# Antibody Fv design against a colicin E3/pyocin S6 family cytotoxin

The target is a colicin E3/pyocin S6 family cytotoxin from Paraburkholderia, possibly a single domain of it.

Target sequence: MATLNAGGNGGDGRQTNPSKADSPVWQGLNNAGKGIKTDGQLFYEWDYTHSDIEVYNKRGEHLGSMDPVTGQIYKPAVRGRTLNR

Starting Fv, numbered sequentially along each chain: VH: DVQLQESGPSLVKPSQTLSLTCSVTGDSITSDIWSWIRKFPGNRLEYMGYVDIGGNAGYNPSLKSRISITRDTSKNQYYLDLNSVTTEDTATYYCANYLGEYWGQGTLVTVSA VL: DIVLTQSPATLSVTPGNSVSLSCRASQSISNNLHWYQQKSHESPRLLIKYASDLESGIPSRFRGRGRGTRFRLSINSVETEDFGMYFCQQGKGEIETFGGGTKLEIK

Predicted structure:
């Protein structure tokens, strides 16, 4: 995979993240209703503002933000952020 | 049913490194944020630090020069290393997940010459 | 660091009566305050998260409220299993900190 732009967002140096439809990480997840996805352990919500993936535990507590291309956690948990499910 | 169990020495000499292991069963350690917390004599609790689902750690500033929290996802374990201990580090050490929904039973570590 | 001050240090109560425990933060922490119970020879137990959200499995006689710098934990109709230490914890600052605790004991 070539970098789209140097010095960008995410873990591989790209400047822009893909759309939800073009995110390989997002498209590989299972539907969990209300636009939420899951891998059976964690819950995922698309962040339209940053075009990345918010990650939550089974209790809806925010654990960090995930790079929509690499699947790496690259932003820390936001305390108090919860998932509506 | 998620369970956490601390293991390691109960007695450590001053200036040595205190090393503890938390073994997690019933869930993957990549599914939550995992913490170390200690309770001193006199019932004071101190949050020591955490390791997140990406493997990044955060530490209490009062410990930052001598603490390390790491994990081994293949063993489903995470670890505490506290360097250069003194008698002031005598405490019961707990592992817990992020908000303390699950706690280990705690292990008393005494630092004594 | 954000300092949490709990009061009173000790609270004596007859079972069946109700109590309220206070936790005060040195600066605003919004609702990012959690309550734990610790009985002798046990690990802490989460009671309330985010000031008012009752943790699953915790009896409804426990109730949290507050925002900003002033928080309370109420226990309606205290039961004998409720005696022990109660701690508040903030999660807004750079690192989590605990209050000094309130001991709830039988009158």
């Amino acid at each position: 995979m070539a970098t789209l732009n140097a010095g960008g967002n995410g873990g591989d140096g790209r400047q822009t993240n893909p759309s939800k439809a073009d995110s390989p990480v997002w498209q590989g997840l299972n539907n969990a209703g209300k636009g939420i996805k899951t891998d059976g352990q964690l819950f995922y919500e698309w962040d339209y503002t940053h075009s990345d993936i918010e990650v939550y535990n089974k209790r809806g507590e925010h654990l960090g933000s995930m790079d929509p291309v690499t699947g790496q956690i690259y932003k820390p948990a936001v305390r108090g952020r919860t998932l509506n499910r | 049913d998620v369970q956490l169990q601390e293991s390691g020495p109960s007695l450590v000499k001053p200036s040595q490194t205190l090393s503890l292991t938390c073994s997690v069963t019933g869930d993957s350690i990549t599914s939550d944020i995992w913490s170390w917390i200690r309770k001193f004599p006199g019932n004071r609790l101190e949050y020591m630090g955490y390791v997140d689902i990406g493997g990044n750690a955060g530490y209490n500033p009062s410990l930052k020069s001598r603490i390390s929290i790491t994990r081994d996802t293949s063993k489903n374990q995470y670890y505490l290393d506290l360097n250069s201990v003194t008698t002031e580090d005598t405490a019961t050490y707990y592992c817990a997940n992020y908000l303390g929904e699950y706690w280990g039973q705690g292990t008393l570590v005494t630092v004594s010459a | 660091d954000i300092v949490l001050t709990q009061s009173p240090a000790t609270l004596s109560v007859t079972p069946g009566n109700s109590v309220s425990l206070s936790c005060r933060a040195s600066q605003s922490i919004s609702n990012n305050l959690h309550w734990y119970q610790q009985k002798s020879h046990e690990s802490p137990r989460l009671l309330i998260k985010y000031a008012s959200d009752l943790e699953s499995g915790i009896p409804s006689r426990f109730r949290g409220r507050g925002r900003g710098t002033r928080f309370r934990l109420s226990i309606n109709s205290v039961e004998t299993e409720d005696f022990g230490m109660y701690f508040c914890q903030q999660g807004k600052g750079e690192i989590e900190t605990f209050g000094g605790g309130t001991k709830l004991e039988i009158k």

All structures and mutation effects described here are computed predictions, not experimental measurements.

## Trial 1: VH Glu101Ser and VL Ile95Val

VH Glu101Ser with VL Ile95Val is predicted to impair binding relative to the starting design, which remains the reference. In CDR-H3, Glu101 forms a salt bridge with target Arg59, despite lying near the like charge of target Glu61. VL Ile95, in CDR-L3, has no stable contact. The variant cannot be placed confidently. Losing the salt bridge is a plausible cause, but the mutations are not tested separately.

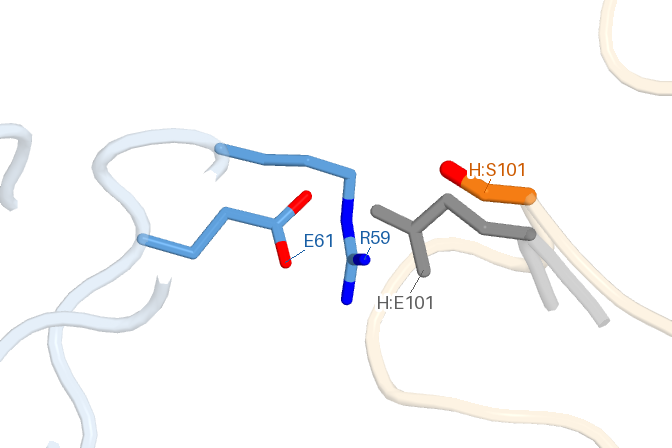
VH Glu101Ser near target Arg59 and Glu61, with the old side chain gray, the new one orange and target residues blue. Dashes in these pictures mark polar contacts in a single prediction; the discussion ignores those that don't recur across predictions.

## Trial 2: VH Ile53Met and Gly54Phe

Together, VH Ile53Met and Gly54Phe give a large predicted loss. In the reference, Ile53 of CDR-H2 rests against a hydrophobic patch of target Val55, Leu63 and Ile73, while VH Gly54 only grazes Ile73. No reliable pose emerges for the variant. A flexible methionine beside a bulky ring may fit this patch poorly, though either could be responsible.

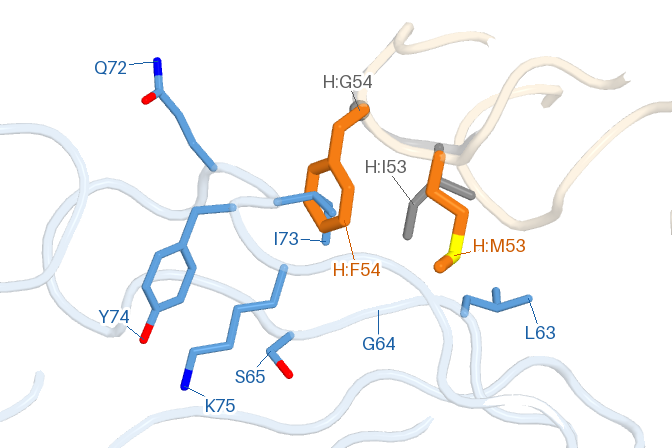
VH Ile53Met and Gly54Phe, overlaid on the reference pose near target Leu63, Gln72 and Ile73.

## Trial 3: VH Asp32Ile

VH Asp32Ile is expected to reduce affinity sharply. Asp32, in CDR-H1, lightly contacts target Asn57 and Leu63, both on strands. With isoleucine the binding mode becomes uncertain, suggesting that the nearby leucine does not make this a site for a hydrophobic side chain.

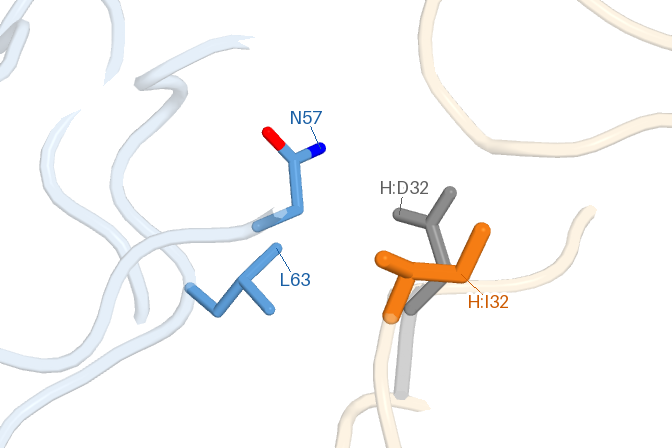
VH Asp32Ile, overlaid on the reference pose beside target Asn57 and Leu63.

## Trial 4: VH Asp32Thr

With VH Asp32Thr, predicted affinity falls steeply. Threonine keeps a small polar group at the position facing target Asn57 and Leu63, yet yields no dependable pose. Both replacements remove the carboxylate and add a β-branch, so either charge or shape could matter.

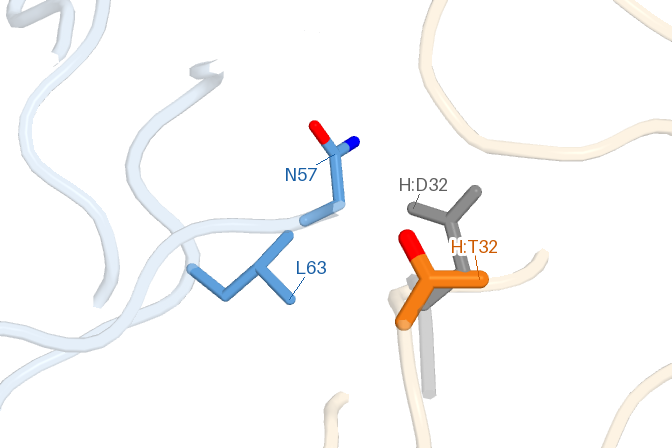
VH Asp32Thr, overlaid on the reference pose beside target Asn57 and Leu63.

## Trial 5: VH Ile53Gln

VH Ile53Gln is far inferior by the score. It puts a polar amide where isoleucine meets target Val55, Leu63 and Ile73, and the complex is no longer modelled with confidence. This single mutation suggests that the patch needs isoleucine's nonpolar surface, its compact shape, or both.

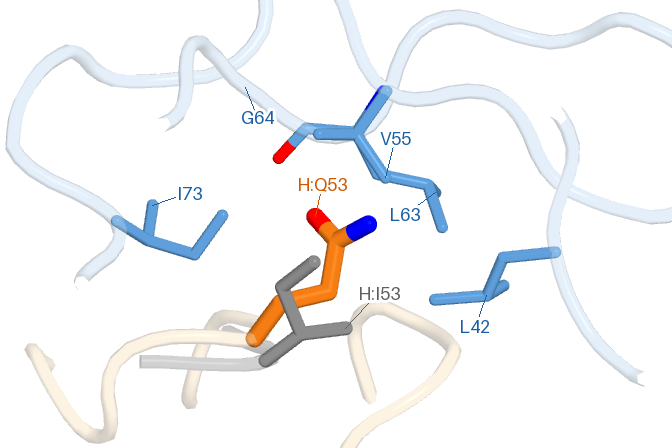
VH Ile53Gln, overlaid on the reference pose near target Val55, Leu63 and Ile73.

## Trial 6: VH Gly54Tyr

VH Gly54Tyr is predicted to impair binding severely. The glycine's slight contact with target Ile73 gives way to an unresolved binding mode. There may be too little room for a ring between CDR-H2 and this target loop.

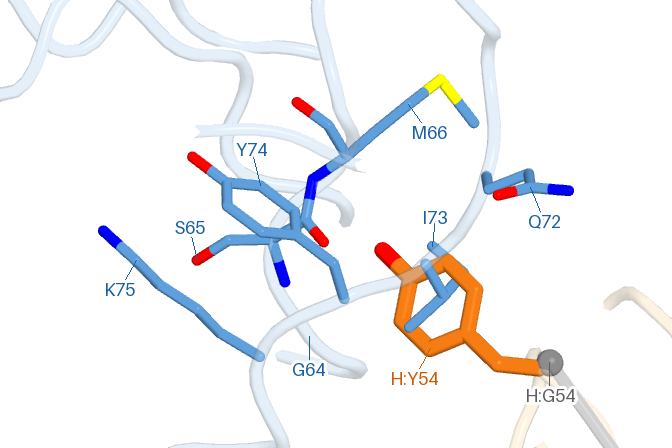
VH Gly54Tyr, overlaid on the reference pose near target Gln72, Ile73 and Tyr74.

## Trial 7: VH Tyr102Asp

VH Tyr102Asp is predicted to improve binding and becomes the reference. The CDR-H3 tyrosine only brushes target Arg59, and the aspartate has no persistent contact in this model. Elsewhere, VH Asp32 gains a hydrogen bond to target Asn57, while VL Lys49 loses its salt bridge to target Glu61. Negative charge near Arg59 may help, but the contacts do not clearly explain the gain.

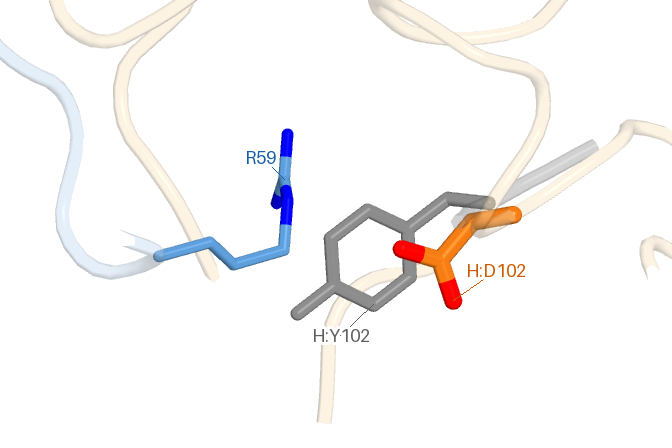
VH Tyr102Asp near target Arg59.

## Trial 8: VH Gly54Tyr

On the reference carrying VH Asp102, VH Gly54Tyr brings a large predicted loss. Once more, replacing the glycine beside target Ile73 leaves no trustworthy pose. The same result in both backgrounds supports a local limit on size.

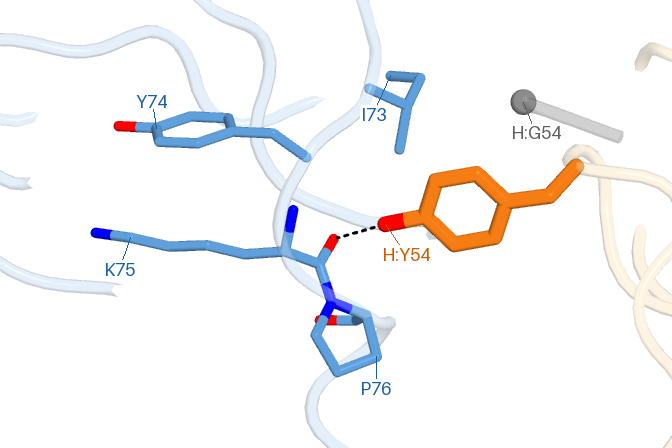
VH Gly54Tyr near target Ile73, Tyr74, Lys75 and Pro76.

## Trial 9: VH Ile33Phe

Predicted affinity falls markedly with VH Ile33Phe. Ile33 of CDR-H1 lies against target Leu63, whereas the phenylalanine variant has no well-defined placement. Both side chains are hydrophobic, so the ring's size or shape is the likelier problem.

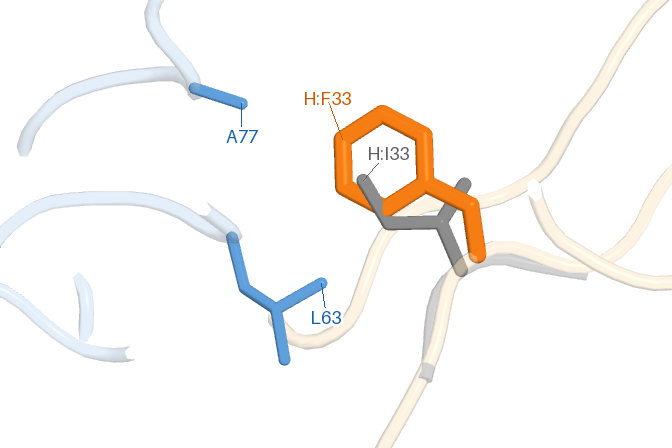
VH Ile33Phe near target Leu63 and Ala77.

## Trial 10: VH Gly54Ser

VH Gly54Ser is expected to enhance affinity and is carried forward. Where glycine scarcely reaches target Ile73, serine contacts both Gln72 and Ile73 and hydrogen-bonds to the Ile73 backbone. VH Asn56 also bonds to that backbone, and VH Asp52 settles against Ile73. VL Glu96 gains packing with target Arg79, while VH Ile53 loses contact with target Leu63. Serine appears small enough to fit where tyrosine does not, while offering a partner to the loop's backbone.

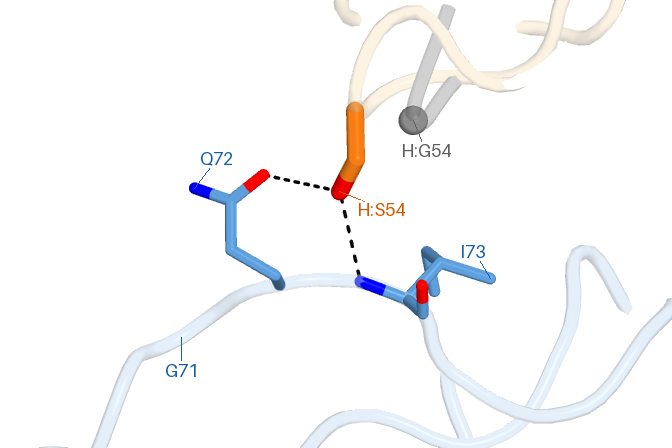
VH Gly54Ser beside target Gly71, Gln72 and Ile73.

## Trial 11: VH Asn56Ile

VH Asn56Ile is inferior by the score. The CDR-H2 asparagine hydrogen-bonds to the backbone of target Ile73, while isoleucine finds no lasting contact. Packing is also lost between VH Asp52 and target Ile73, VH Ser54 and target Gln72, and VL Glu96 and target Arg79. VH Ile53 regains target Leu63 and VL Tyr50 reaches target Thr82, apparently without compensating. The amide seems to help hold CDR-H2 against the loop.

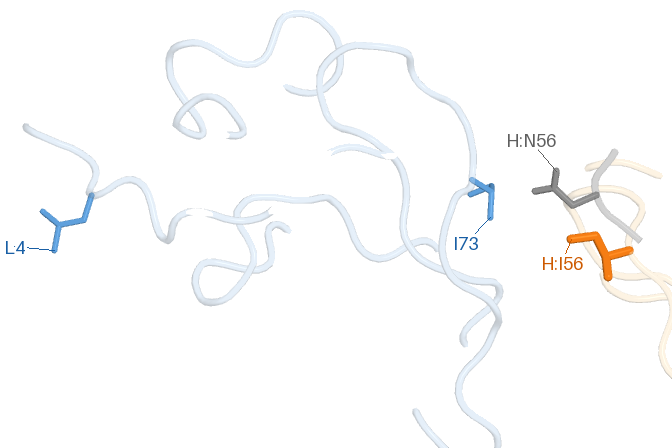
VH Asn56Ile with target Leu4 and Ile73.

## Trial 12: VH Tyr98Gly

VH Tyr98Gly is expected to reduce affinity greatly. Tyr98 of CDR-H3 lies against target Glu61 and Arg79, and without it the pose is uncertain. Glycine removes that contact surface and may also loosen the CDR.

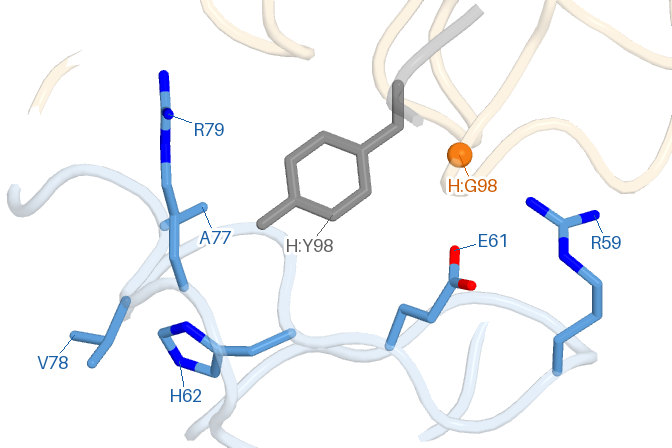
VH Tyr98Gly with target residues including Glu61, Ala77 and Arg79.

## Trial 13: VL Lys49Ser and Ile95Leu

Combining VL Lys49Ser and Ile95Leu produces a predicted loss. Framework Lys49 forms a salt bridge with target Glu61 in the current reference, which serine cannot replace. Neither residue at VL position 95 contacts the target consistently. In CDR-H2, Ser54 loses target Gln72 and its bond to the Ile73 backbone, and Asp52 loses Ile73, although Ile53 regains target Leu63. The missing charge pair may matter, but its effect is not isolated.

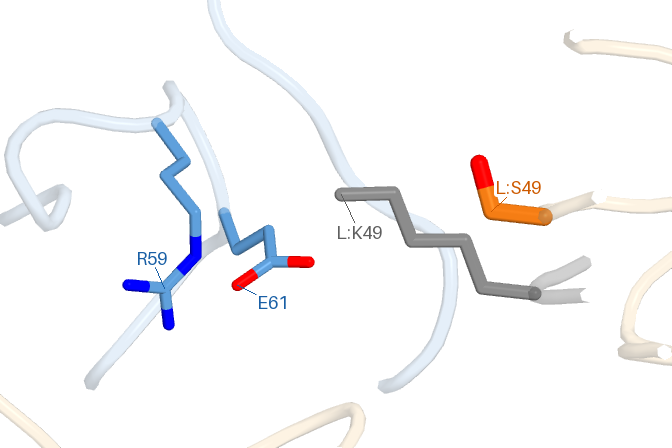
VL Lys49Ser near target Arg59 and Glu61.

## Trial 14: VL Lys92Tyr

VL Lys92Tyr is predicted to impair binding. The CDR-L3 lysine has no regular target contact, and tyrosine only skims target Arg79. VL Glu94 gains a backbone hydrogen bond with Arg79, and VH Ile53 regains target Leu63. However, VH Asp52 and Asn56 lose their contacts with target Ile73, and VH Ser54 loses target Gln72. A gain at one end of the interface may come at the cost of fit at the other.

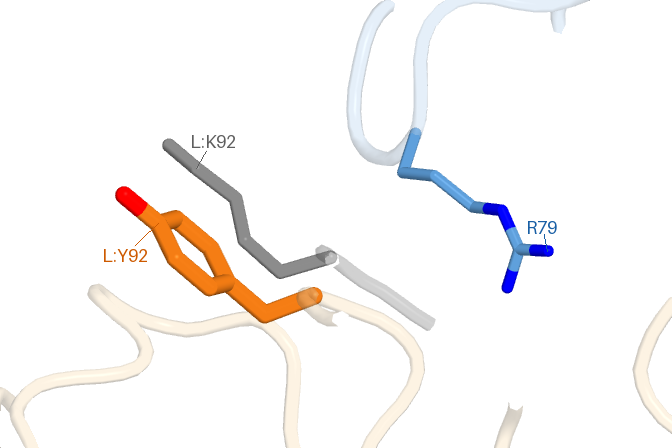
VL Lys92Tyr beside target Arg79.

## Trial 15: VH Ser31Ala and VL Gly91Val

With VH Ser31Ala and VL Gly91Val, predicted affinity rises, and both enter the reference. In CDR-H1, serine's hydrogen bond to target Gln41 becomes a packing contact from alanine. In CDR-L3, valine packs against target Arg79, which glycine hardly reaches. Arginine's long side chain offers surface for such nonpolar contact, but neither mutation can be credited alone.

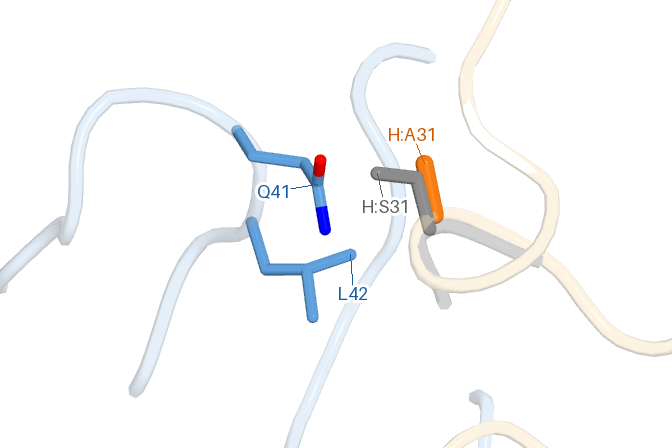
VH Ser31Ala beside target Gln41 and Leu42.

## Trial 16: VH Asp27Met

VH Asp27Met is expected to reduce affinity. Asp27 of CDR-H1 forms a salt bridge with target Lys58, and the neutral methionine makes no stable contact in its place. The hydrogen bond from VH Asp32 to target Asn57 and the salt bridge from VL Lys49 to target Glu61 also disappear. The acidic side chain may help position the Fv along this stretch of the target.

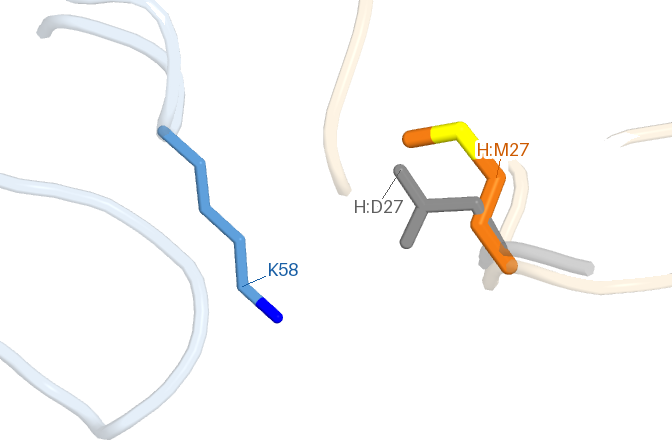
VH Asp27Met near target Lys58.

## Trial 17: VH Leu99Tyr

VH Leu99Tyr delivers a large predicted gain and becomes the reference. In CDR-H3, leucine contacts only target Glu61. Tyrosine keeps that contact, extends to target His62 and Arg79, and hydrogen-bonds to the His62 backbone. VH Asp32 no longer sits close to the like charge of Glu61, while VH Tyr98 gives up contact with target Ala77. The ring and hydroxyl probably suit this polar site by combining broad packing with a directional bond.

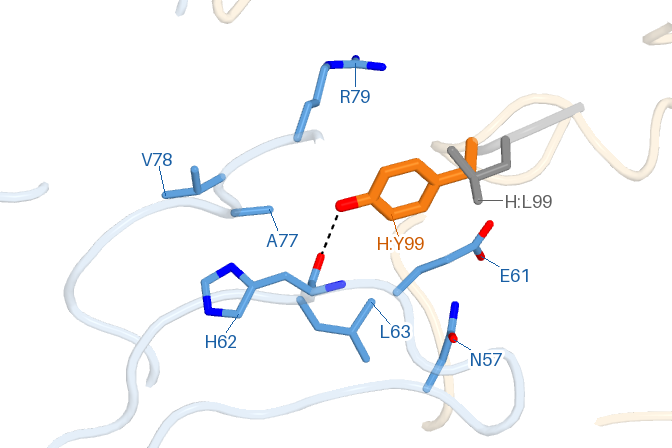
VH Leu99Tyr among target residues including Glu61, His62 and Arg79.

## Trial 18: VH Ile53Trp and Ser54Leu

VH Ile53Trp with Ser54Leu is far inferior by the score. Ile53 now contacts only target Ile73, whereas tryptophan also reaches target Leu42, Val55, Leu63 and Gly64. Leucine retains serine's packing with target Gln72 and Ile73 but loses the backbone hydrogen bond. VH Asn56 loses its bond to that backbone too, and VH Asp52 no longer contacts Ile73. Wider hydrophobic contact apparently cannot replace these interactions, though the two mutations' effects cannot be separated.

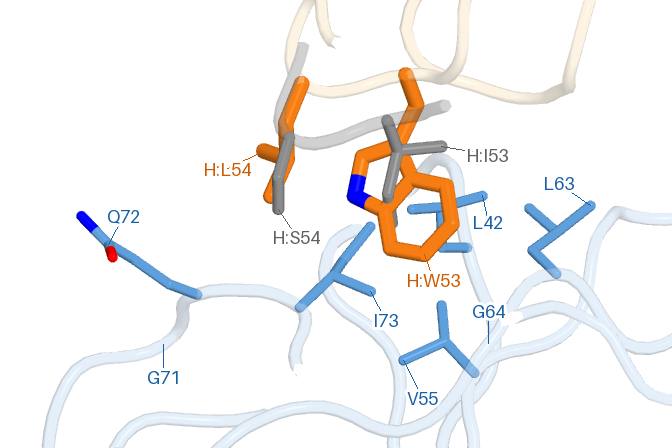
VH Ile53Trp and Ser54Leu near target Leu42, Val55, Leu63, Gln72 and Ile73.

## The final design

The best design is the reference from trial 17, carrying VH Ser31Ala, Gly54Ser, Leu99Tyr and Tyr102Asp with VL Gly91Val. It is far superior to the start by the score, and its interface is predicted with confidence.

Final Fv: VH: DVQLQESGPSLVKPSQTLSLTCSVTGDSITADIWSWIRKFPGNRLEYMGYVDISGNAGYNPSLKSRISITRDTSKNQYYLDLNSVTTEDTATYYCANYYGEDWGQGTLVTVSA VL: DIVLTQSPATLSVTPGNSVSLSCRASQSISNNLHWYQQKSHESPRLLIKYASDLESGIPSRFRGRGRGTRFRLSINSVETEDFGMYFCQQVKGEIETFGGGTKLEIK

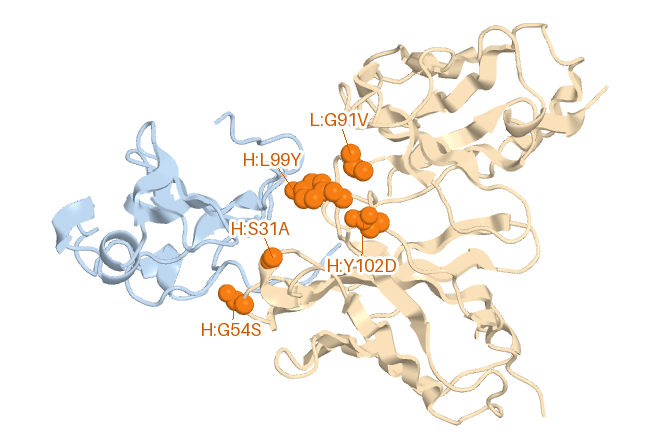
The final complex, with the target pale blue, the Fv pale orange and side chains that differ from the start shown as orange spheres.

## What the predictions favor for this target

At target Gln72 and Ile73, the predictions favor small polar side chains that bond to the backbone, as VH Ser54 and Asn56 do. Beside them, compact aliphatic residues suit the hydrophobic patch, with VH Ile53 against target Ile73 and VH Ile33 against target Leu63.

Aromatic residues are favored in CDR-H3. VH Tyr99 spans target Glu61, His62 and Arg79, and VH Tyr98 packs against and hydrogen-bonds to Arg79. VL Val91 and the salt-bridging VL Glu96 also engage that arginine, while VL Tyr50 bonds to the backbone of target Gly80.

Complementary charges surround these contacts. In the final model, VH Glu101 and Asp102 both pair with target Arg59, and VL Lys49 pairs with target Glu61. VH Asp32 hydrogen-bonds to target Asn57, and VH Thr30 and Ala31 meet target Gln41. Aspartate is also preferred to methionine at VH position 27, although its bridge to target Lys58 is not among the final contacts.

The predictions disfavor aromatic bulk at VH positions 33 and 54, glutamine at 53, β-branched neutral residues at 32 and glycine at 98. Above all, they caution against gaining contact surface at the expense of the hydrogen bonds to the target's Ile73 backbone.